# A nanobody against a bacterial pyrophosphokinase, change by change

The starting design is a 114-residue nanobody that sits against strands and loops of bacterial 2-amino-4-hydroxy-6-hydroxymethyldihydropteridine pyrophosphokinase, an enzyme of folate synthesis.

Target: MKRSGPGRTGATHAPVRAFVALGSNLGQPVATLRTAFEALDRLPDTRVVARSALYRTAPVGVRGQPDFFNAVAALDTALPARALLDALFAIEAQFGRTRAYPQAPRTLDLDLLLYDDGTVTEPGLEIPHPRMHLRAFVLVPLAEIAPAATIPGRGRVADLLPGVRDQTIERLPD

Starting design: DVQLQESGGGLVQAGGSLRLSCAASGSVFSFLSMGWWRQAPGKEREFVARIRRTGSTQLADSVKGRFTISIDSAENTLALQMNRLKPEDTAVYYCFAVSGSDYWGQGTQVTVSS

Structure prediction before any mutation:
């Protein structure tokens, strides 16, 4: 063997581009999202190829609640869509295990948004994510890292941004 | 300041259905996630289902294919549709919501008789 020849690790498999939304508003949300990016990068047959900035939004209709923090990651992955989704659930579960009581609700949400240019409708797996086009906290970070992205059946992300303009969102400094 | 109130529990024969609802004092869209946990006598609470702020859902393996979680935006409630109920589904069902803290309802009893 050549110990790490490029042709052996990359030439026989064609990873696909996937996008994952990250969200948190419990505990330490900024640290949680940064740790989650690292966890995504450690998934088997998967690499994080782009990370958006973190974005902050205010909760609607509930006074005294903390802000939400959101981001989007671009992945290159050879995992099938269902396997990737299961891996995302496993990451979320890890963020639940450090809570004060067993099986506490998770402090991190990960959502599979897009997987290649495909369409999937199965129990527990819907791609494109069915509501991603309605949320500035998804579209804004997605447009940052993938300005040419399209959502199958919905069109270009850039063309969808005006429809969420009334949703206040703040980009955090890097 | 968040209040959660469950309704829809009761007694049902095995194979039957129930629909639980959870009313929140604020918008159901203002939480990171909402969902249902349950606790049978002598057991720890266990996860049943949740729905994220993005609208995606997750169900426990023991209820997949039988339970459905949803938000009713017109009623501003979280719902759990429970079909093909089994005696082992007997428990107190708690609504929960996550936003800066964990918020729990008082619970509603579901009893499934054989």
């Amino acid at each position: 063997m050549k110990r790490s020849g490029p042709g052996r690790t990359g030439a026989t498999h064609a990873p696909v581009r996937a996008f994952v939304a990250l969200g948190s508003n419990l505990g330490q949300p900024v640290a949680t999202l940064r740790t989650a990016f690292e966890a995504l990068d450690r998934l088997p047959d998967t690499r994080v190829v782009a990370r958006s900035a973190l974005y902050r939004t205010a909760p609607v209709g509930v006074r005294g609640q903390p802000d939400f923090f959101n981001a989007v990651a671009a992945l290159d992955t050879a995992l099938p869509a269902r396997a990737l989704l299961d891996a995302l659930f496993a990451i979320e579960a890890q963020f639940g295990r450090t809570r004060a009581y067993p099986q506490a609700p998770r402090t991190l949400d990960l959502d599979l948004l897009l997987y290649d240019d495909g369409t999937v409708t199965e129990p527990g797996l819907e791609i494109p994510h069915p509501r991603m086009h309605l949320r500035a906290f998804v579209l804004v970070p997605l447009a940052e890292i993938a300005p040419a992205a399209t959502i199958p059946g919905r069109g270009r992300v850039a063309d969808l941004l005006p429809g969420v303009r009334d949703q206040t969102i703040e980009r955090l400094p890097d | 300041d968040v209040q959660l109130q469950e309704s829809g529990g009761g007694l049902v024969q095995a194979g039957g259905s129930l629909r639980l609802s959870c009313a929140a004092s604020g918008s159901v869209f203002s939480f990171l996630s909402m969902g249902w946990w349950r606790q049978a006598p002598g057991k720890e609470r266990e996860f049943v289902a949740r729905i994220r702020r993005t609208g995606s859902t997750q169900l426990a393996d023991s209820v997949k294919g039988r339970f459905t979680i949803s938000i009713d935006s017109a009623e501003n409630t979280l719902a759990l549709q429970m079909n093909r109920l089994k005696p082992e589904d007997t428990a107190v069902y708690y609504c929960f919501a996550v936003s800066g803290s964990d918020y729990w309802g008082q619970g509603t009893q579901v009893t499934v008789s054989s």

Numbering runs sequentially along each chain, without an antibody scheme. The binder's CDR1 lies by the target's Val60 and Phe68, CDR2 faces the acidic Glu92, Asp109 and Asp111, and CDR3 reaches loops bearing Asn25, Gln65 and Arg99. All structures here are modeled, so every effect on binding is a prediction, not a measurement. Each mutant is made from the running best, initially the starting design.

## R53F, S56N and Q58L

What happens when CDR2 takes R53F, S56N and Q58L together?

Prediction: Computed binding goes down sharply, and the changes are dropped. The binder's Arg53 hydrogen-bonds to the target's Thr57 and Asn70 while lying against Phe68 and Phe137. Binder Ser56 bonds to target Asp111, and binder Gln58 is peripheral. Phenylalanine cannot replace arginine's hydrogen bonds, a plausible cost, but the mutant cannot be placed reliably and no change is isolated.

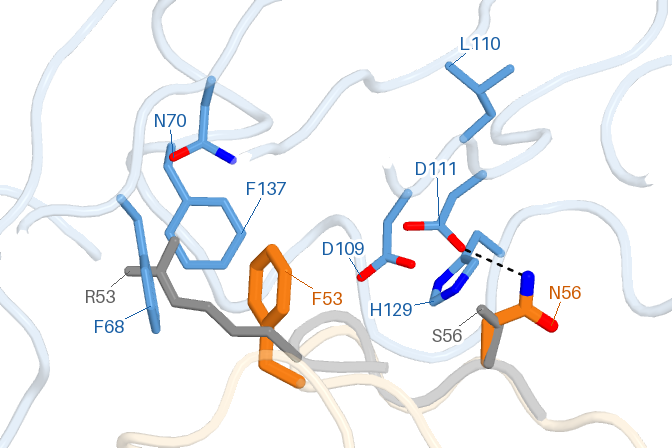
R53F and S56N near target Phe68, Asn70, Asp111 and Phe137, with old side chains gray, new ones orange and target residues blue. Here and below, any dashes link polar atoms that lie close in one sampled model; the text counts only contacts that most of the models share.

## R52S

How does the design fare with R52S, a much shorter side chain in CDR2?

Prediction: This mutant is a far poorer predicted binder, so Arg52 stays. That arginine forms salt bridges with the target's Glu92 and Asp109. Serine has neither the charge nor the reach, which probably explains why no dependable binding arrangement emerges.

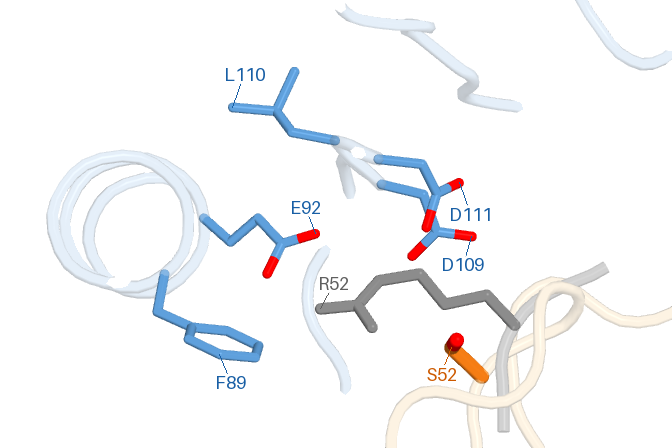
R52S beside target Glu92, Asp109 and Asp111.

## G100E

What does G100E do by adding an acidic side chain to CDR3?

Prediction: The change is predicted to be deleterious and is not kept. The binder's Gly100 makes a backbone-to-backbone hydrogen bond with the target's Asn25. Glycine may permit a close approach or loop shape that glutamate resists, though the mutant's placement is uncertain.

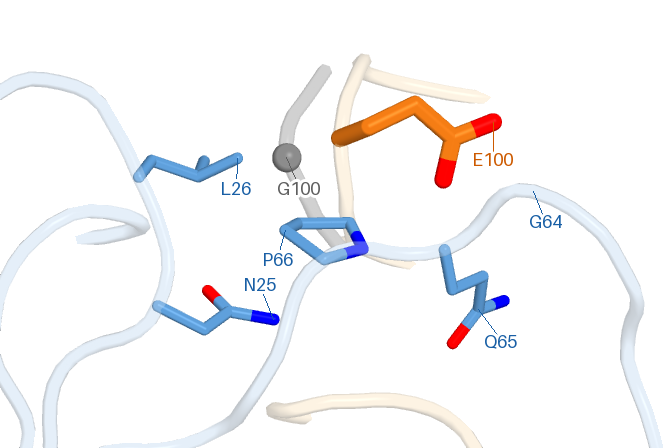
G100E near target Asn25, Leu26 and Gln65.

## L32H

Suppose L32H puts a polar ring into CDR1: which way does binding move?

Prediction: Computed binding goes down, and the running best stands. The binder's Leu32 rests against the target's Ser24, Phe68 and Asp109. Histidine's contacts cannot be assigned with confidence, but its polarity may suit the surface around Phe68 less well.

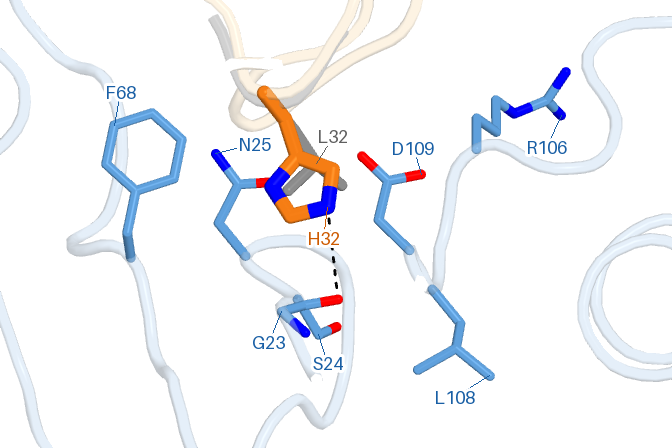
L32H beside target Ser24, Phe68 and Asp109.

## L32Y, R53M and S99T

What follows from L32Y, R53M and S99T, one change in each CDR?

Prediction: The combination is predicted to impair binding greatly and is set aside. Tyrosine brings a ring and hydroxyl toward the target's Phe68, methionine cannot make arginine's hydrogen bonds to target Thr57 and Asn70, and threonine adds a methyl where serine bonds to target Asn25 and Gln65. Both mutants lacking binder Arg53 fare badly, which suggests that it matters, but neither isolates it or yields a trustworthy complex.

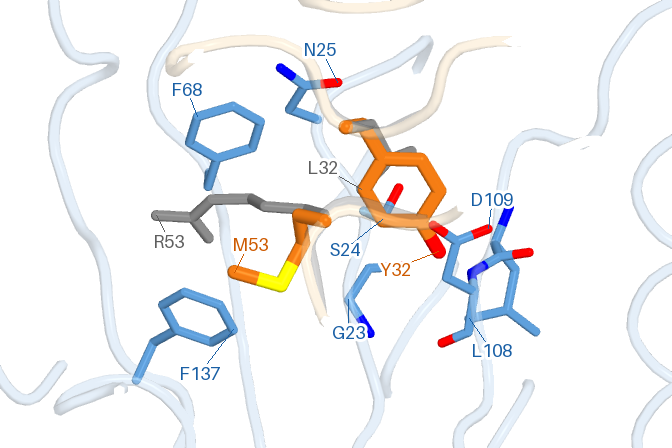
R53M and L32Y, laid onto the earlier design's pose, near target Ser24, Phe68, Asp109 and Phe137.

## L32W

And what if L32W places the largest aromatic side chain in CDR1?

Prediction: The change is predicted to be beneficial, and the mutant becomes the running best. The binder's Trp32 keeps leucine's target partners, extends to Gly23, Asn25 and Leu26, and hydrogen-bonds to the backbone of Arg106. Since histidine also offers a ring and a donor, tryptophan's broad nonpolar face and longer reach are the likelier advantages.

The interface shifts elsewhere too. Binder Trp37 meets target Tyr101, and binder Phe47 meets target Gln103. Binder Arg50 trades its salt bridges with target Glu92 and Asp109 for a bond to the Gln103 backbone, while binder Ser30 leaves target Val62.

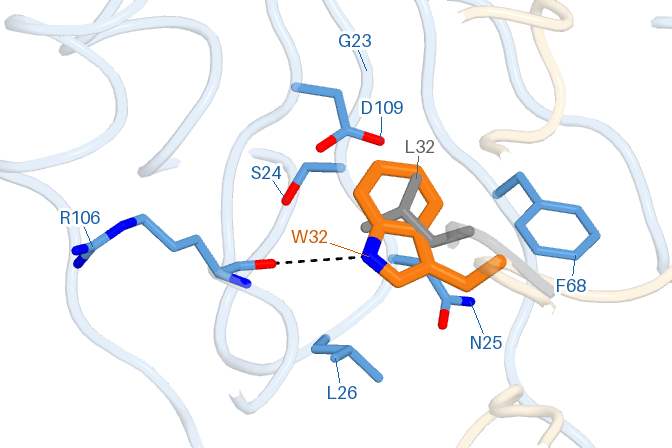
L32W among target Gly23, Asn25, Leu26, Phe68 and Arg106.

## T54P

How does CDR2 respond to a proline, T54P?

Prediction: Computed binding falls steeply, so Thr54 remains. This binder threonine hydrogen-bonds to the target's Asp111 and nestles against Phe137. Proline removes both the hydroxyl and the backbone NH and constrains the loop. Any of these could matter, and no reliable model separates them.

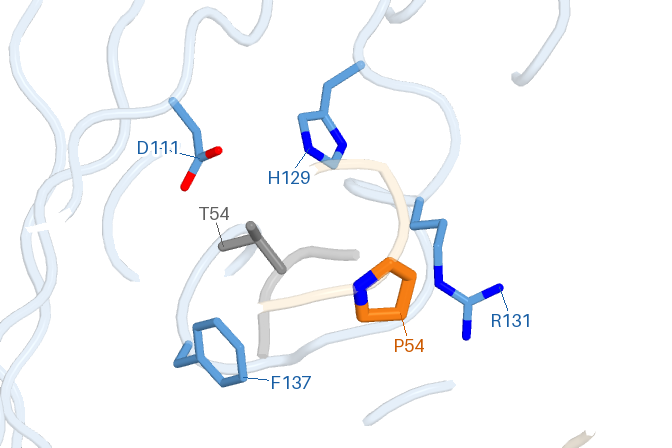
T54P, laid onto the earlier design's pose, near target Asp111, His129 and Phe137.

## F31L

What comes of F31L, an aliphatic side chain for an aromatic one in CDR1?

Prediction: The mutant is a poorer predicted binder and is dropped. The binder's Phe31 leans on the target's Val62, whereas leucine only grazes Phe68. Binder Trp32 loses target Leu26 and its bond to the Arg106 backbone, so Phe31 may help position its neighbor. Binder Arg50 swaps its bond to target Gln103 for a salt bridge with Asp109, and binder Phe96 gains target Pro105, apparently without making up the loss.

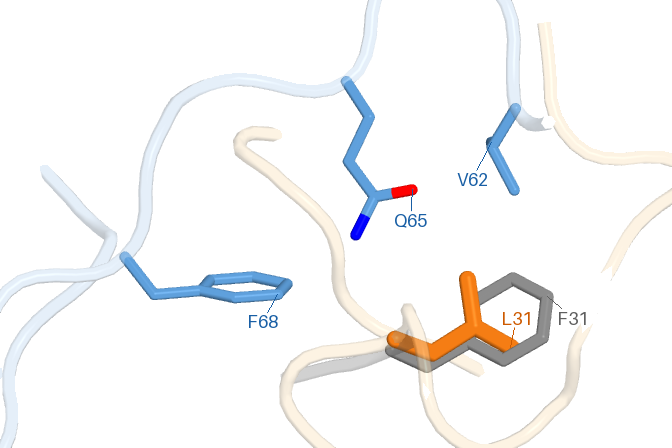
F31L near target Val62, Gln65 and Phe68.

## D102L

What if D102L replaces a CDR3 charge with a hydrophobic group?

Prediction: The change is predicted to be strongly deleterious and is not carried forward. The binder's Asp102 forms a salt bridge with the target's Arg99 and a hydrogen bond with Tyr101. Leucine can make neither, a likely reason that the mutant finds no convincing fit.

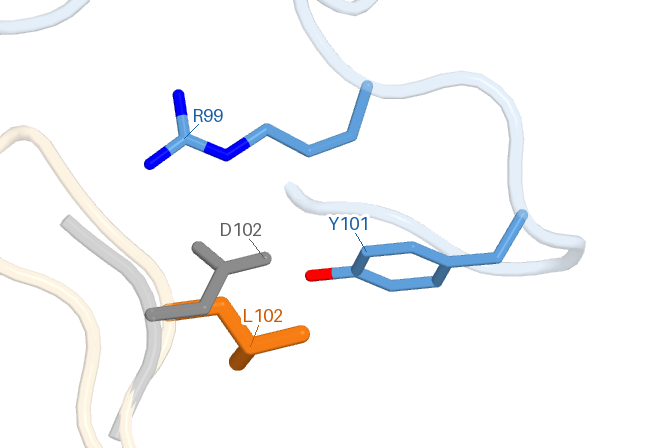
D102L, laid onto the earlier design's pose, beside target Arg99 and Tyr101.

## S99T

What does S99T do in CDR3 on its own?

Prediction: It is predicted to be neutral, and the running best keeps serine. Either side chain touches the target's Gln65. Binder Thr99 adds a hydrogen bond from its backbone to target Arg99, while binder Val98 loses contact with target Leu26. The two effects may offset each other.

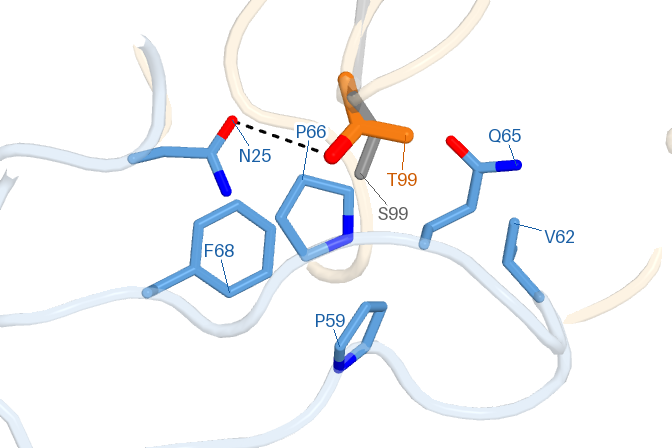
S99T near target Asn25, Pro59 and Gln65.

## F29D, R50L and R52L

Where does binding go with F29D in CDR1 plus R50L and R52L in CDR2?

Prediction: Computed binding goes far down, and all three are discarded. The binder's Phe29 only brushes target Arg135, and binder Arg50 bonds to the target's Gln103 backbone. Binder Arg52 now pairs with target Glu92, Asp109 and Asp111 and bonds to the Leu110 backbone. The mutant's position is unresolved. Given R52S, losing Arg52 could be enough, though the other changes may contribute.

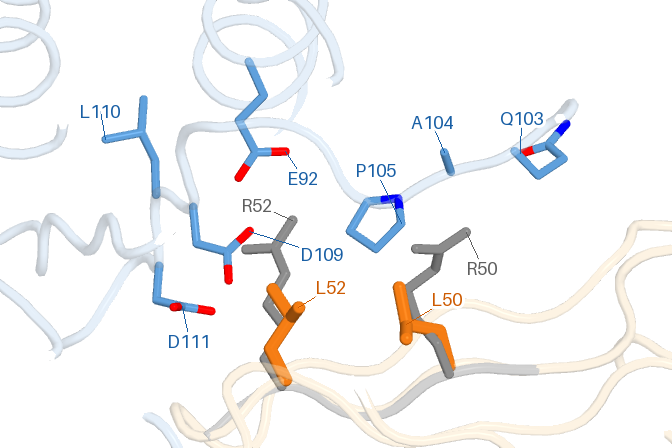
R52L and R50L, laid onto the earlier design's pose, near target Glu92, Gln103, Asp109 and Asp111.

## S33E

What is the effect of S33E, a longer, acidic side chain in CDR1?

Prediction: The change is predicted to improve binding and joins L32W in the running best. The binder's Ser33 has no steady target partner, but glutamate reaches Pro105. Binder Phe96 also meets that proline, and binder Arg50 bonds to the target's Ala104 backbone. Binder Arg52 comes close to the like-charged target Arg106. Glutamate might ease this crowding of positive charge, but it shows no salt bridge to the target, so added packing is the more direct inference.

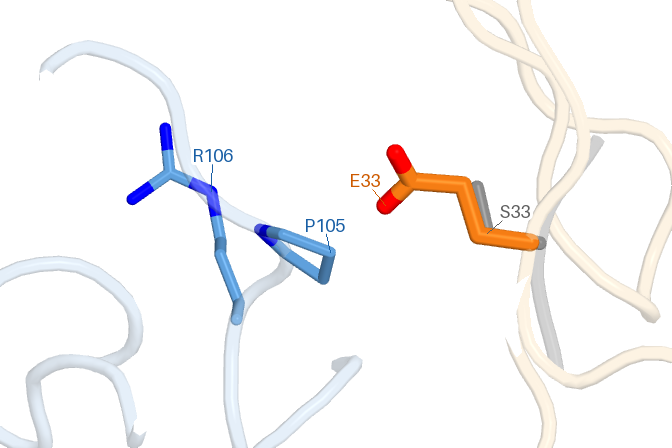
S33E beside target Pro105 and Arg106.

## G100H

How does CDR3 take a ring in place of glycine, G100H?

Prediction: The result is a much poorer predicted binder, and Gly100 stays. In the running best, this glycine's backbone hydrogen-bonds to the target's Arg99. As with glutamate, no clear complex emerges, perhaps because a side chain crowds or reshapes the loop.

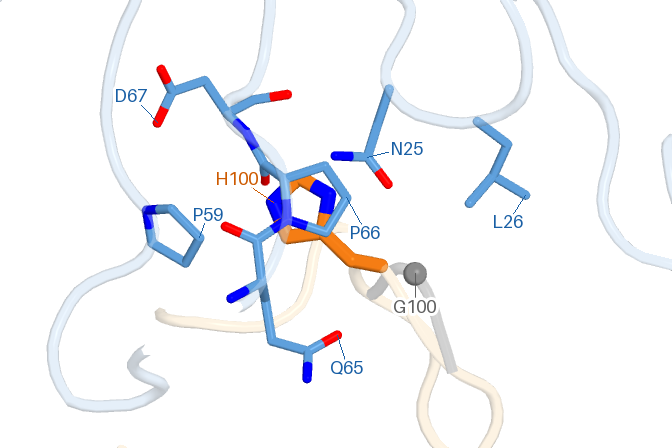
G100H, laid onto the earlier design's pose, near target Asn25, Gln65 and Pro66.

## S30G, D102E and Y103W

What happens when S30G in CDR1 accompanies D102E and Y103W in CDR3?

Prediction: Computed binding goes up, and all three enter the running best. Binder Gly30 gives up serine's hydrogen bond to the target's Val60 backbone and only skims that loop. Binder Glu102 preserves the salt bridge to target Arg99 and the bond to Tyr101. Binder Trp103 exchanges tyrosine's hydrogen bond to target Gln65 for packing against Val62 and Gln65.

Elsewhere, binder Ser27 gains target Val60, and binder Arg50 loses its bond to target Ala104. New packing may outweigh the lost hydrogen bonds, but no single change can take the credit.

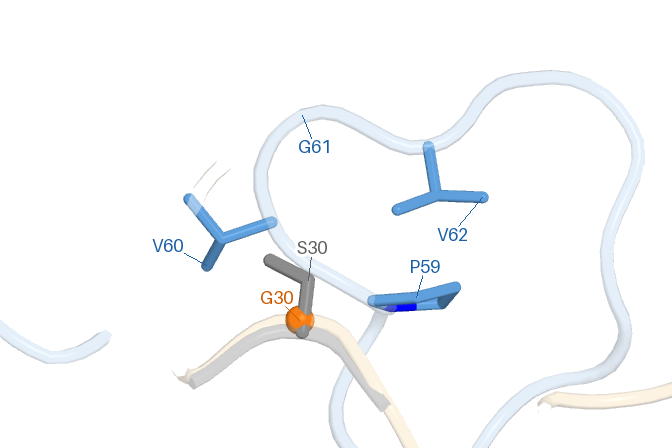
S30G beside target Pro59, Val60, Gly61 and Val62.

## G100L

What about G100L, a hydrophobic side chain in CDR3?

Prediction: It is predicted to impair binding severely, leaving the running best unchanged. Binder Gly100 still bonds through its backbone to target Arg99, while the leucine mutant cannot be positioned with confidence. Acidic, aromatic and aliphatic replacements all fare worse, which points to glycine's size or flexibility.

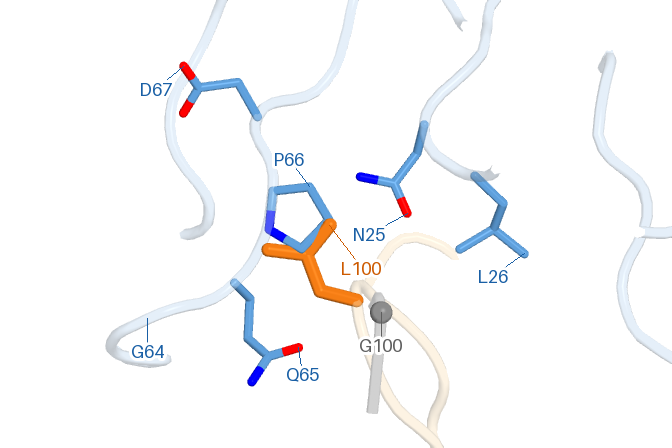
G100L, laid onto the earlier design's pose, near target Asn25, Leu26 and Gln65.

## S99T alongside Glu102 and Trp103

How does S99T behave now that its CDR3 neighbors differ?

Prediction: Computed binding is about unchanged, so Ser99 is retained. Serine now makes only glancing contact, whereas threonine hydrogen-bonds to the target's Asn25 and presses against Pro59, Gln65 and Phe68. These added contacts do not explain the neutral result.

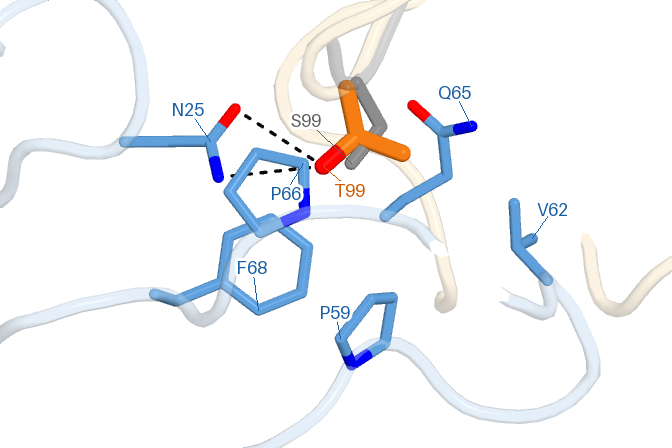
S99T among target Asn25, Pro59, Gln65 and Phe68.

## The overall best and what this target wants

The overall best carries S30G, L32W, S33E, D102E and Y103W. It is a far better predicted binder than the starting design, with a confidently modeled interface.

Final design: DVQLQESGGGLVQAGGSLRLSCAASGSVFGFWEMGWWRQAPGKEREFVARIRRTGSTQLADSVKGRFTISIDSAENTLALQMNRLKPEDTAVYYCFAVSGSEWWGQGTQVTVSS

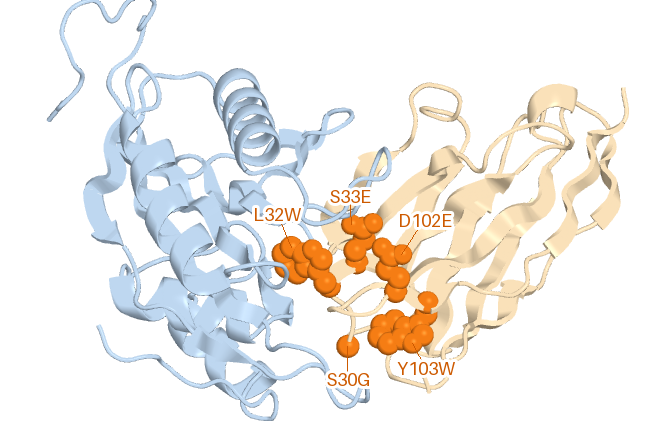
The whole final complex, with the target pale blue, the binder pale orange and side chains that differ from the start as orange spheres.

In CDR1, the predictions favor tryptophan at binder position 32, spread across the target's Gly23 to Leu26 and Phe68. They favor phenylalanine at 31 against target Val62, and glutamate at 33 by target Pro105.

In CDR2, they favor Arg52 facing the target's Glu92, Asp109 and Asp111, and binder Thr54 bonding to that last aspartate. Binder Arg53 also looks worth keeping, though the evidence comes only from combined changes.

In CDR3, they favor glycine at 100 and an acidic side chain at 102 for the target's Arg99 and Tyr101. Binder position 99 accepts serine or threonine. The binder's Gly30, Glu102 and Trp103 are supported as an improvement only together.

The predictions argue against removing the charges at binder positions 52 and 102, adding bulk at 100, or placing proline at 54, histidine at 32 or leucine at 31.